# Minibinder design against phosphoglycerate mutase

The target was phosphoglycerate mutase from leotiomyceta.

Target sequence: MSDLHATTPRVFLARHGETEWTRTGQYTGTTDIPLTEFGRTQVSGSARVLVGKGKLVDPDNLITVFVSPRKRAQDTFGLLFNAKNDDHGVLAPDKLVVTEDIAEWDYGEYEGMLVADIKRGRRERGLDQDRDFYIWRDGCEGGESAQQVTERLDLMIGRIKDIQRPYMDGRGRGDIVLVAHGLILRAFVKRWLGYPLDMKFEMMLSPGGIGVVSYKDHNVDEPALFIGLSLPA

Starting binder sequence: MKKKKKILVFLKINKEAKGKTLEELRKLVKELVKEVKKEDPKAEVEIKEDGDNVIVWIEVDGAEGYQKIFGALKNLYEKLK

Co-folded model of the target and the binder:
Amino acid sequence: MSDLHATTPRVFLARHGETEWTRTGQYTGTTDIPLTEFGRTQVSGSARVLVGKGKLVDPDNLITVFVSPRKRAQDTFGLLFNAKNDDHGVLAPDKLVVTEDIAEWDYGEYEGMLVADIKRGRRERGLDQDRDFYIWRDGCEGGESAQQVTERLDLMIGRIKDIQRPYMDGRGRGDIVLVAHGLILRAFVKRWLGYPLDMKFEMMLSPGGIGVVSYKDHNVDEPALFIGLSLPA
Amino acid sequence: MKKKKKILVFLKINKEAKGKTLEELRKLVKELVKEVKKEDPKAEVEIKEDGDNVIVWIEVDGAEGYQKIFGALKNLYEKLK
């Protein structure tokens, strides 16, 4: 039996648009770097194609939009749902929930660093002698461990499942959006599927892109991955 | 750790998104399916056209199946950029 025609509720994973630190490759967790002009264009382009009445993300089908408290995510939310077009859906204000549960990984002492500098500093302190730094296993000094990220995402996933459970028969408008960040959304997908964070699992989710996860067989306990293509401007 | 989960890949491609004709999209999707079946012959693939969209659904066995077809997905993405 195929879920292709099922109206199983979905979780949309919206990554914020480009920032200056996206361009340079600097780890951006708690630092409140704004979108670049191009980053805003990326998000507006995705909104024009993917968000609106009858589109992939239809505001009338949404129960809740969860948004990270970071400015780059807040601005991305506004561009996705307050787009200036003739047929935009209006998202009711009570559907918006700001939560730290989907904030970017707290990079701690690695905040604002390039990965090469992180790796070099760790080796100078005697770490990583047998293998390279791997954030999914090693976490971040002074920030979050992989276990801490796993725990908060599992709580968030549990909350989402509880919200969507009444909609598994496909009769309601049970979709949810997360507006968040590149690393935490990839972590979310791994946990959604029940994989440990250190398992290798490649995912294409460009700045301003939208991914999708859902369920198999109308069963809240059978999570599934749907990968939507990012359509930046 | 080995898990026997199905992974479902859903692609929804609007014909106007990158200035492609519907015929060009059909060709790209056929190429995707060929690559997917070459890399994972057990993959199940369904294709549907719905108005301005081409919808592709691919089912594979767990992360191992997904990893086998990831290159094909990436190739399609690059051709649509």

All structures and binding outcomes here came from computational prediction, not from measurement.

## The binder's first strand and second helix

Round 1 gave the binder methionine in place of Phe10, tryptophan in place of Tyr66 and arginine in place of Phe70, and predicted affinity was lower. In the starting design, first-strand Phe10 lay against the target's Phe226. From the second helix, Tyr66 touched target Phe201 and Ile227 and hydrogen-bonded to the Glu202 backbone, while Phe70 covered target Glu202 and Met204. The variant could not be placed reliably, so the start remained the running best.

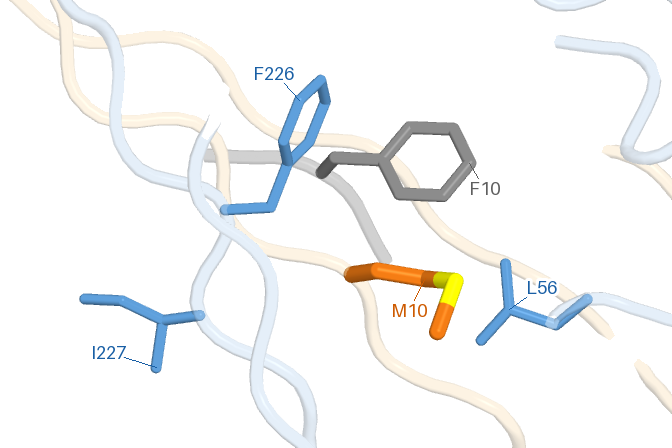
Methionine in place of Phe10 near target Leu56, Phe226 and Ile227, with the old side chain gray, the new one orange and target residues blue. Throughout, dashed lines are the polar contacts of just the one model drawn; the text goes by what most predictions agree on, which may be fewer bonds.

Glycine in place of Phe10 and phenylalanine in place of Tyr66, in round 2, were also predicted to diminish binding. No dependable complex emerged. Glycine left no side chain for the target's Phe226, and phenylalanine lacked the hydroxyl that presumably bonded to the target backbone. Either loss could have mattered.

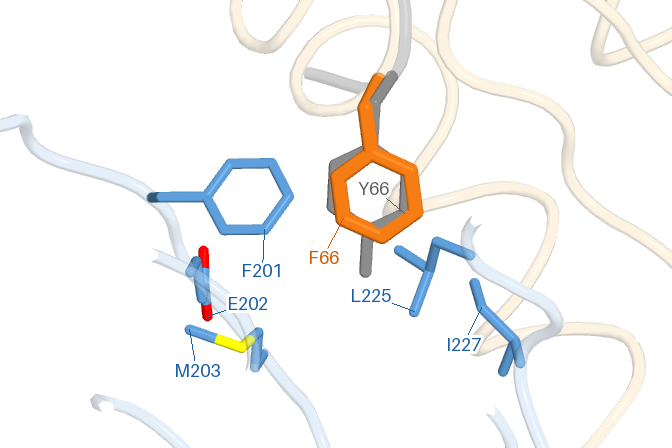
Phenylalanine in place of Tyr66, with target Phe201, Glu202 and Ile227.

Round 3 combined proline in place of Ile7, tryptophan in place of Phe10, arginine in place of Lys12 and leucine in place of Tyr66. Predicted affinity was lower, and the binding mode uncertain. Ile7 had rested on the target's Phe201 and Leu225, and proline, lacking a backbone NH, may have disturbed the strand there. Leucine also could not supply Tyr66's hydrogen bond.

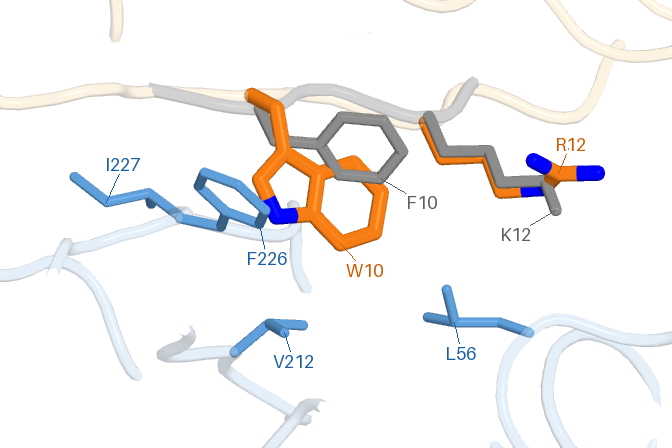
Tryptophan in place of Phe10 and arginine in place of Lys12, overlaid on the earlier pose near target Leu56 and Phe226.

With arginine in place of Phe10 and asparagine in place of Gln67, round 4 had higher predicted affinity and became the running best. Arg10 still leaned on the target's Phe226, as its long chain and flat charged tip allow, and Asn67 preserved the hydrogen bond to the target's Lys200 backbone. Binder Leu8 actually lost a backbone hydrogen bond to target Phe226, so the contacts did not explain the gain.

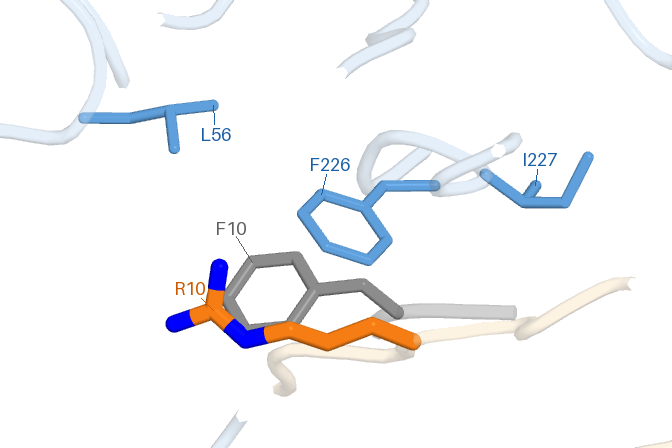
Arginine in place of Phe10, beside target Leu56, Phe226 and Ile227.

## Around the target's Tyr195, Phe201 and Met204

In round 5, threonine in place of Ile7 and asparagine in place of Ala63 were predicted to diminish binding sharply. Ala63 had nestled among the target's Tyr195, Met199 and Phe201, its backbone hydrogen-bonded to Tyr195. Both swaps brought polar groups to a hydrophobic patch, a plausible cost, though the model found no credible pose to confirm it.

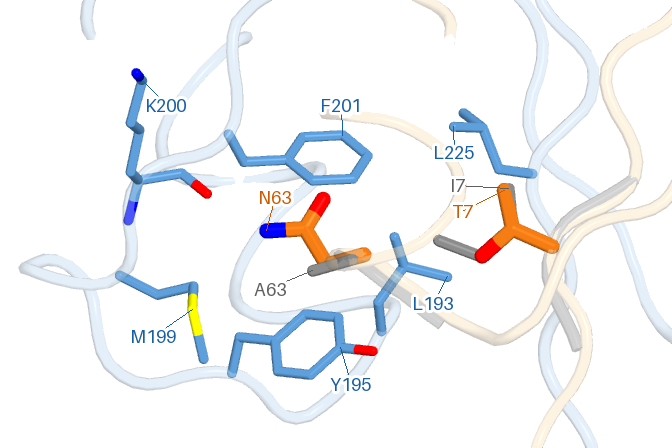
Asparagine in place of Ala63 and threonine in place of Ile7, overlaid on the earlier pose near target Tyr195, Met199 and Phe201.

Round 6 tried glutamine in place of Lys12 and isoleucine in place of Leu73, leaving predicted affinity essentially unchanged. Both original residues had only grazed the target. Gln12 reached target Leu50 and binder Lys18 bonded to the target's Pro232 backbone, while Ile73 made no lasting contact. Neither swap was kept.

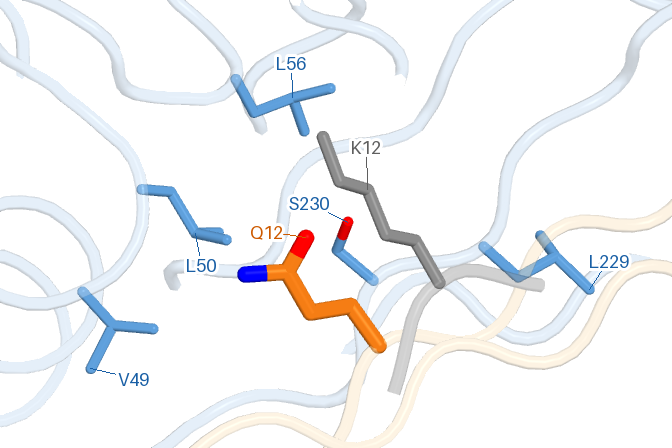
Glutamine in place of Lys12, near target Val49, Leu50 and Leu229.

Predicted affinity for round 7, with isoleucine in place of Trp57 and leucine in place of Phe70, was lower. The binder's third strand lost Trp57's contact with target Met1 and Leu4. Phe70 had spanned target Glu202, Met203 and Met204, but the smaller leucine missed Met203. New contacts, including a salt bridge from binder Lys74 to target Glu202, evidently did not compensate.

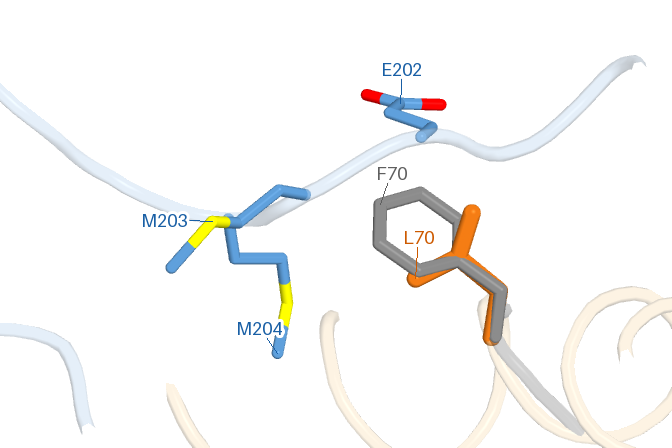
Leucine in place of Phe70, against target Glu202, Met203 and Met204.

Round 8 introduced leucine in place of Ile7, glutamate in place of Trp57 and histidine in place of Tyr66. The set was predicted to boost binding and became the running best. Leu7 stayed on the target's Phe201 and traded Leu225 for Leu193. His66 touched less of the target than tyrosine had, but retained Phe201 and the bond to the Glu202 backbone. Binder Arg10 gained a backbone pairing with target Leu225, and binder Asn67 a bond to the target's Glu202 backbone, suggesting a better-seated strand and helix. Glu57 gave up the tryptophan's contacts, so those appeared dispensable.

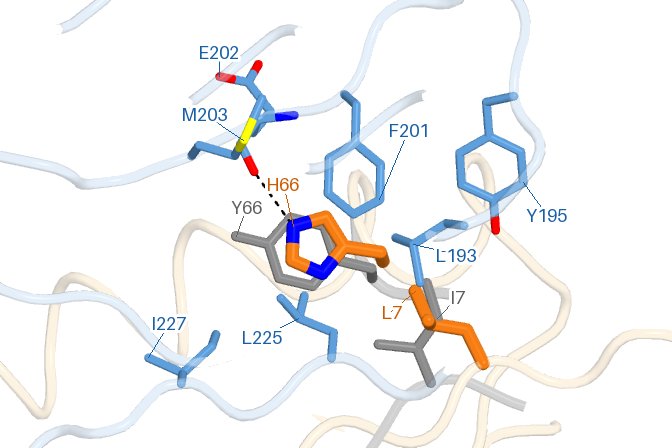
Histidine in place of Tyr66 and leucine in place of Ile7, with target Leu193, Phe201 and Glu202.

## The target's N-terminus and the binder's strands and loops

Proline in place of Lys12 and proline in place of Gly71 gave round 9 higher predicted affinity, and both were carried forward. Pro12 rested against the target's Asp3, where the lysine had formed a salt bridge, and position 71 had no steady target contact before or after. The contacts offered no clear reason, although proline may have stiffened the binder.

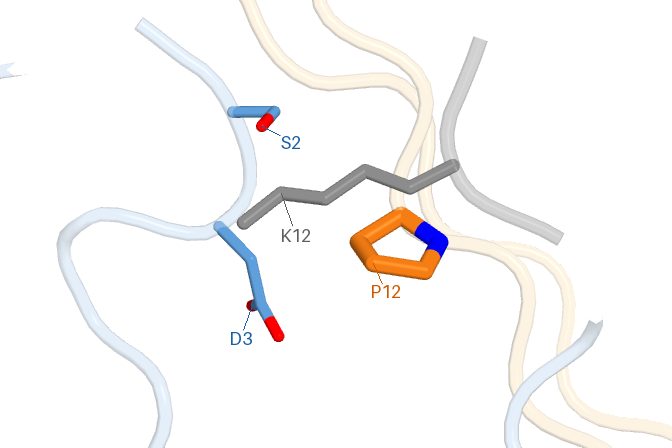
Proline in place of Lys12, next to target Ser2 and Asp3.

Round 10 brought phenylalanine in place of Leu7, valine in place of Leu11, aspartate in place of Ala17 and tryptophan in place of Glu59. Predicted affinity was far lower, with no trustworthy complex. Phenylalanine may have crowded the site by target Leu193 and Phe201, valine shortened a side chain that had reached target Ile227, and tryptophan could not keep Glu59's salt bridge to target Lys216.

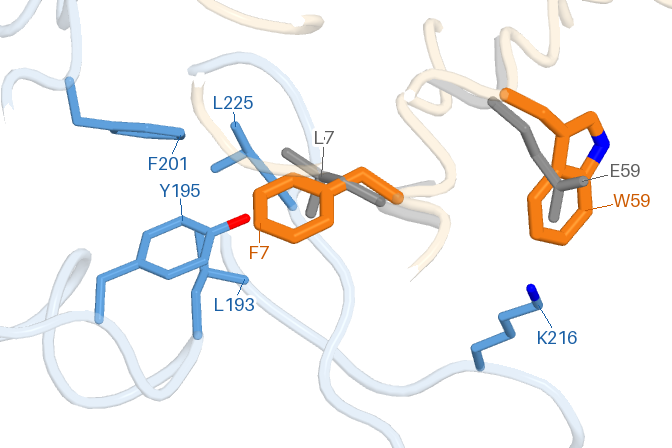
Phenylalanine in place of Leu7 and tryptophan in place of Glu59, overlaid on the earlier pose near target Leu193, Phe201 and Lys216.

Round 11 used serine in place of Lys2, isoleucine in place of Ala17, tyrosine in place of Lys18 and glutamine in place of Lys81. These swaps were predicted to boost binding, making a new running best. None of the replaced residues had held steady contact with the target. Now Ile17 met target Met1, Val49 and Leu231, Tyr18 lay on target Leu229, and Gln81 hydrogen-bonded to the target's Ser230 backbone, while Ser2 stayed clear. Covering more hydrophobic surface probably helped, though no swap was tested alone.

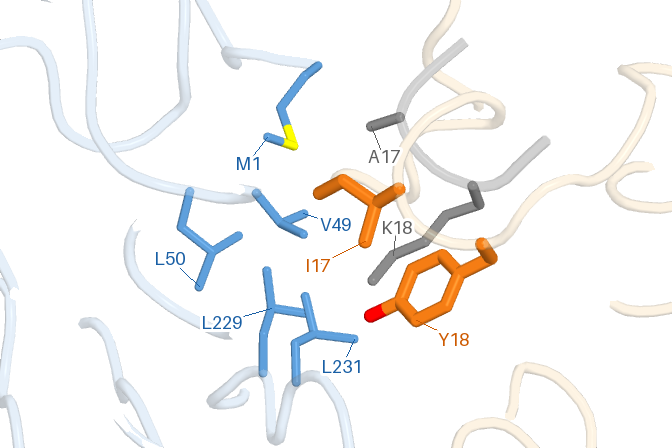
Isoleucine in place of Ala17 and tyrosine in place of Lys18, with target Met1, Val49, Leu229 and Leu231.

In round 12, valine in place of Leu7, histidine in place of Leu8, lysine in place of Arg10 and glutamine in place of Glu59 were predicted to diminish binding. Val7 fell short of target Leu193, and His8 no longer touched target Lys216. Lys10 stayed on target Phe226 but lost the salt bridge to Asp3 and the backbone pairing with Leu225 that Arg10 had been making. Neutral Gln59 gave up the salt bridge to target Lys216. These losses probably outweighed a new bond from binder Tyr77 to the target's Gly228 backbone.

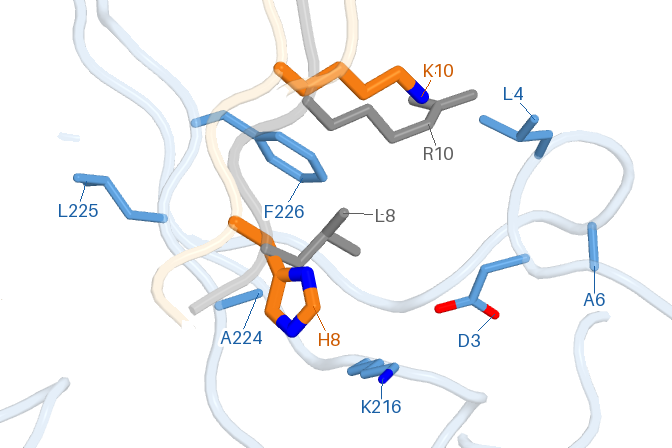
Lysine in place of Arg10 and histidine in place of Leu8, with target Asp3, Lys216, Leu225 and Phe226.

Tyrosine in place of Asn14, methionine in place of Ile17 and tyrosine in place of Phe70 left round 13 with lower predicted affinity. Tyr14 added contact with target Leu229 but dropped asparagine's hydrogen bond to the target's Met1 backbone. Met17 exchanged target Met1 for Leu50, while Tyr70 touched the same residues as before. A looser hold on the target's N-terminus was one possible cause.

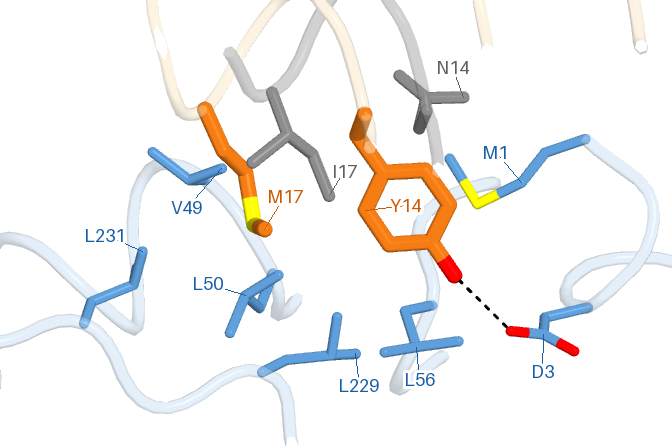
Methionine in place of Ile17 and tyrosine in place of Asn14, near target Met1, Val49, Leu50 and Leu229.

## The target's Tyr195 to Met204 loop and Lys216

Round 14 placed arginine in place of Lys5, phenylalanine in place of Leu7 and asparagine in place of Ala63, and predicted affinity was much lower. The pose was unresolved. Lys5 had merely brushed target Asp221, so suspicion fell on the larger side chains at positions 7 and 63, both facing target Phe201. Each had already appeared in a steep predicted loss.

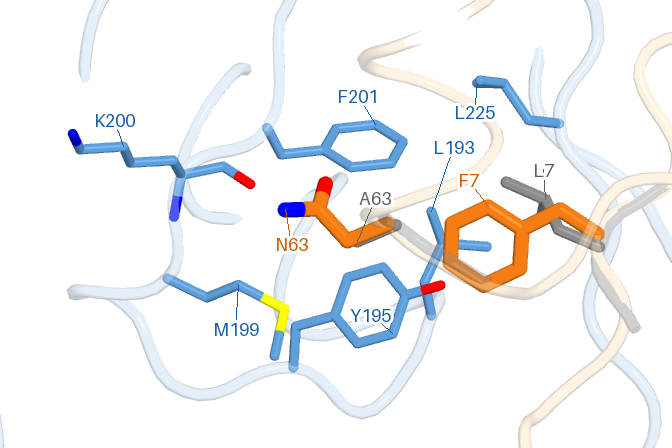
Phenylalanine in place of Leu7 and asparagine in place of Ala63, overlaid on the earlier pose near target Leu193, Tyr195 and Phe201.

Phenylalanine in place of Ala63, glutamine in place of His66 and aspartate in place of Phe70, in round 15, were predicted to diminish binding greatly. Again no pose was convincing. Position 63 fared poorly with both polar and aromatic replacements, hinting at limited room. The other swaps removed rings from target Phe201 and Met204 and put a negative charge near target Glu202.

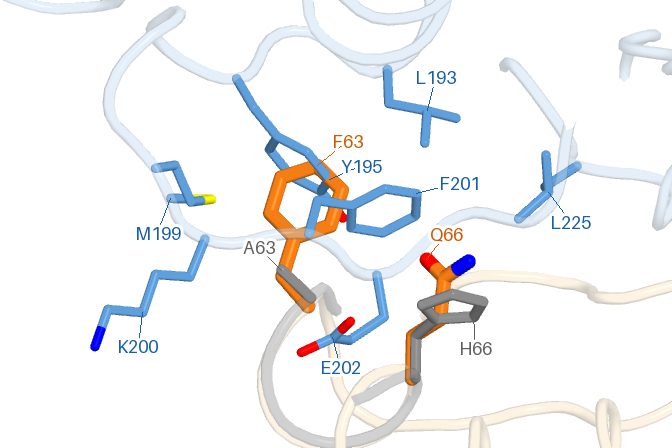
Phenylalanine in place of Ala63 and glutamine in place of His66, overlaid on the earlier pose near target Tyr195, Phe201 and Glu202.

Round 16 combined serine in place of Asp50, aspartate in place of Asn67, tyrosine in place of Phe70 and phenylalanine in place of Leu73. Predicted affinity was far lower, and placement unreliable. Asn67 had bonded to the target's backbone at Lys200 and Glu202, whereas aspartate could not donate such bonds and might have been repelled by Glu202. The swaps also altered Asp50, which had bonded to target His5, and Leu73, which had touched target Ile227.

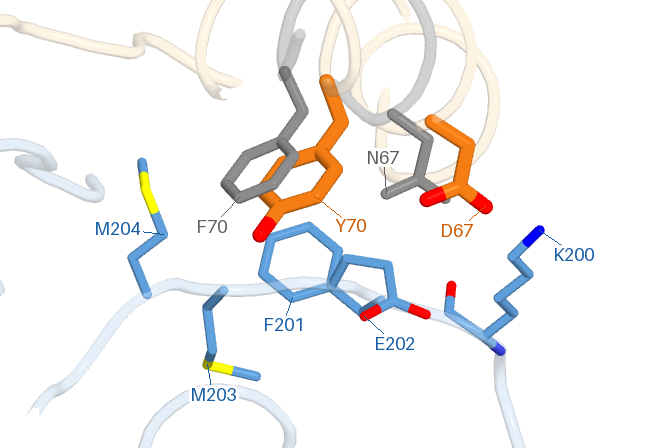
Tyrosine in place of Phe70 and aspartate in place of Asn67, with target Lys200, Glu202 and Met204.

For round 17, methionine in place of Glu59 and leucine in place of Phe70 were predicted to diminish binding steeply. Met59 lost the salt bridge to target Lys216, Leu70 kept target Glu202 but lost Met203 and Met204, and binder Asn67 no longer rested against target Glu202. Both strand and helix appeared to have loosened their grip.

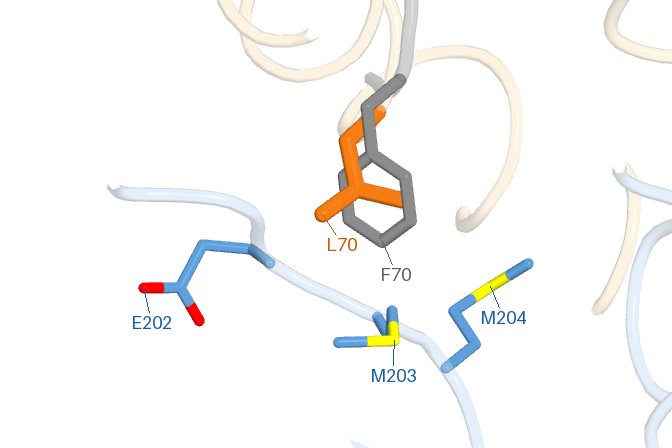
Leucine in place of Phe70, near target Glu202, Met203 and Met204.

## What the target wants from a binder

The best design came from round 11 and also carried the swaps of rounds 4, 8 and 9. Its interface was modelled with confidence, and its predicted affinity was far higher than at the start.

Final binder sequence: MSKKKKLLVRLPINKEIYGKTLEELRKLVKELVKEVKKEDPKAEVEIKEDGDNVIVEIEVDGAEGHNKIFPALKNLYEKLQ

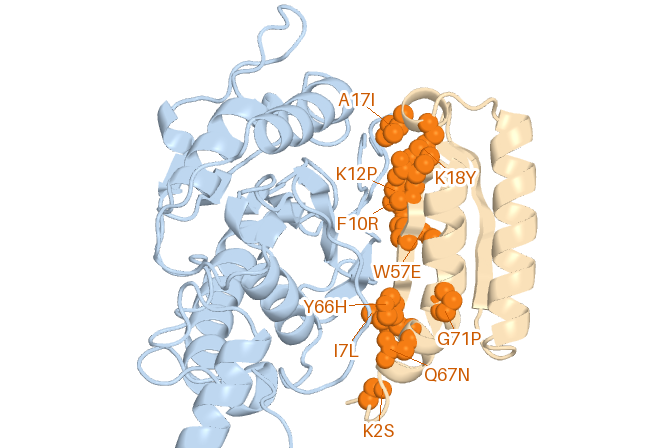
The whole final complex, with the target pale blue, the binder pale orange and side chains that differ from the start as orange spheres.

The predictions favored a binder strand paired with the target's backbone at Leu225, with aliphatic side chains at positions 7, 9 and 11 covering target Leu193, Phe201 and Ile227. Leucine suited position 7, and arginine at 10 combined packing on target Phe226 with a salt bridge to Asp3. An acid at binder position 59 complemented target Lys216.

Along the binder's helix, they favored a small alanine at 63, a hydrogen-bonding ring at 66, a neutral amide at 67 and phenylalanine at 70, all addressing the target's Tyr195 to Met204 loop. Binder Asn14 held target Met1, while Ile17, Tyr18 and Tyr77 extended the hydrophobic contact toward target Val49, Leu229 and Leu231.

Designs scored worse in the predictions when they enlarged position 63, put proline, phenylalanine or a smaller residue at 7, replaced Phe70, removed the charge at 59 or added acids near target Glu202. Because swaps always came in groups, these remained patterns across designs rather than isolated effects.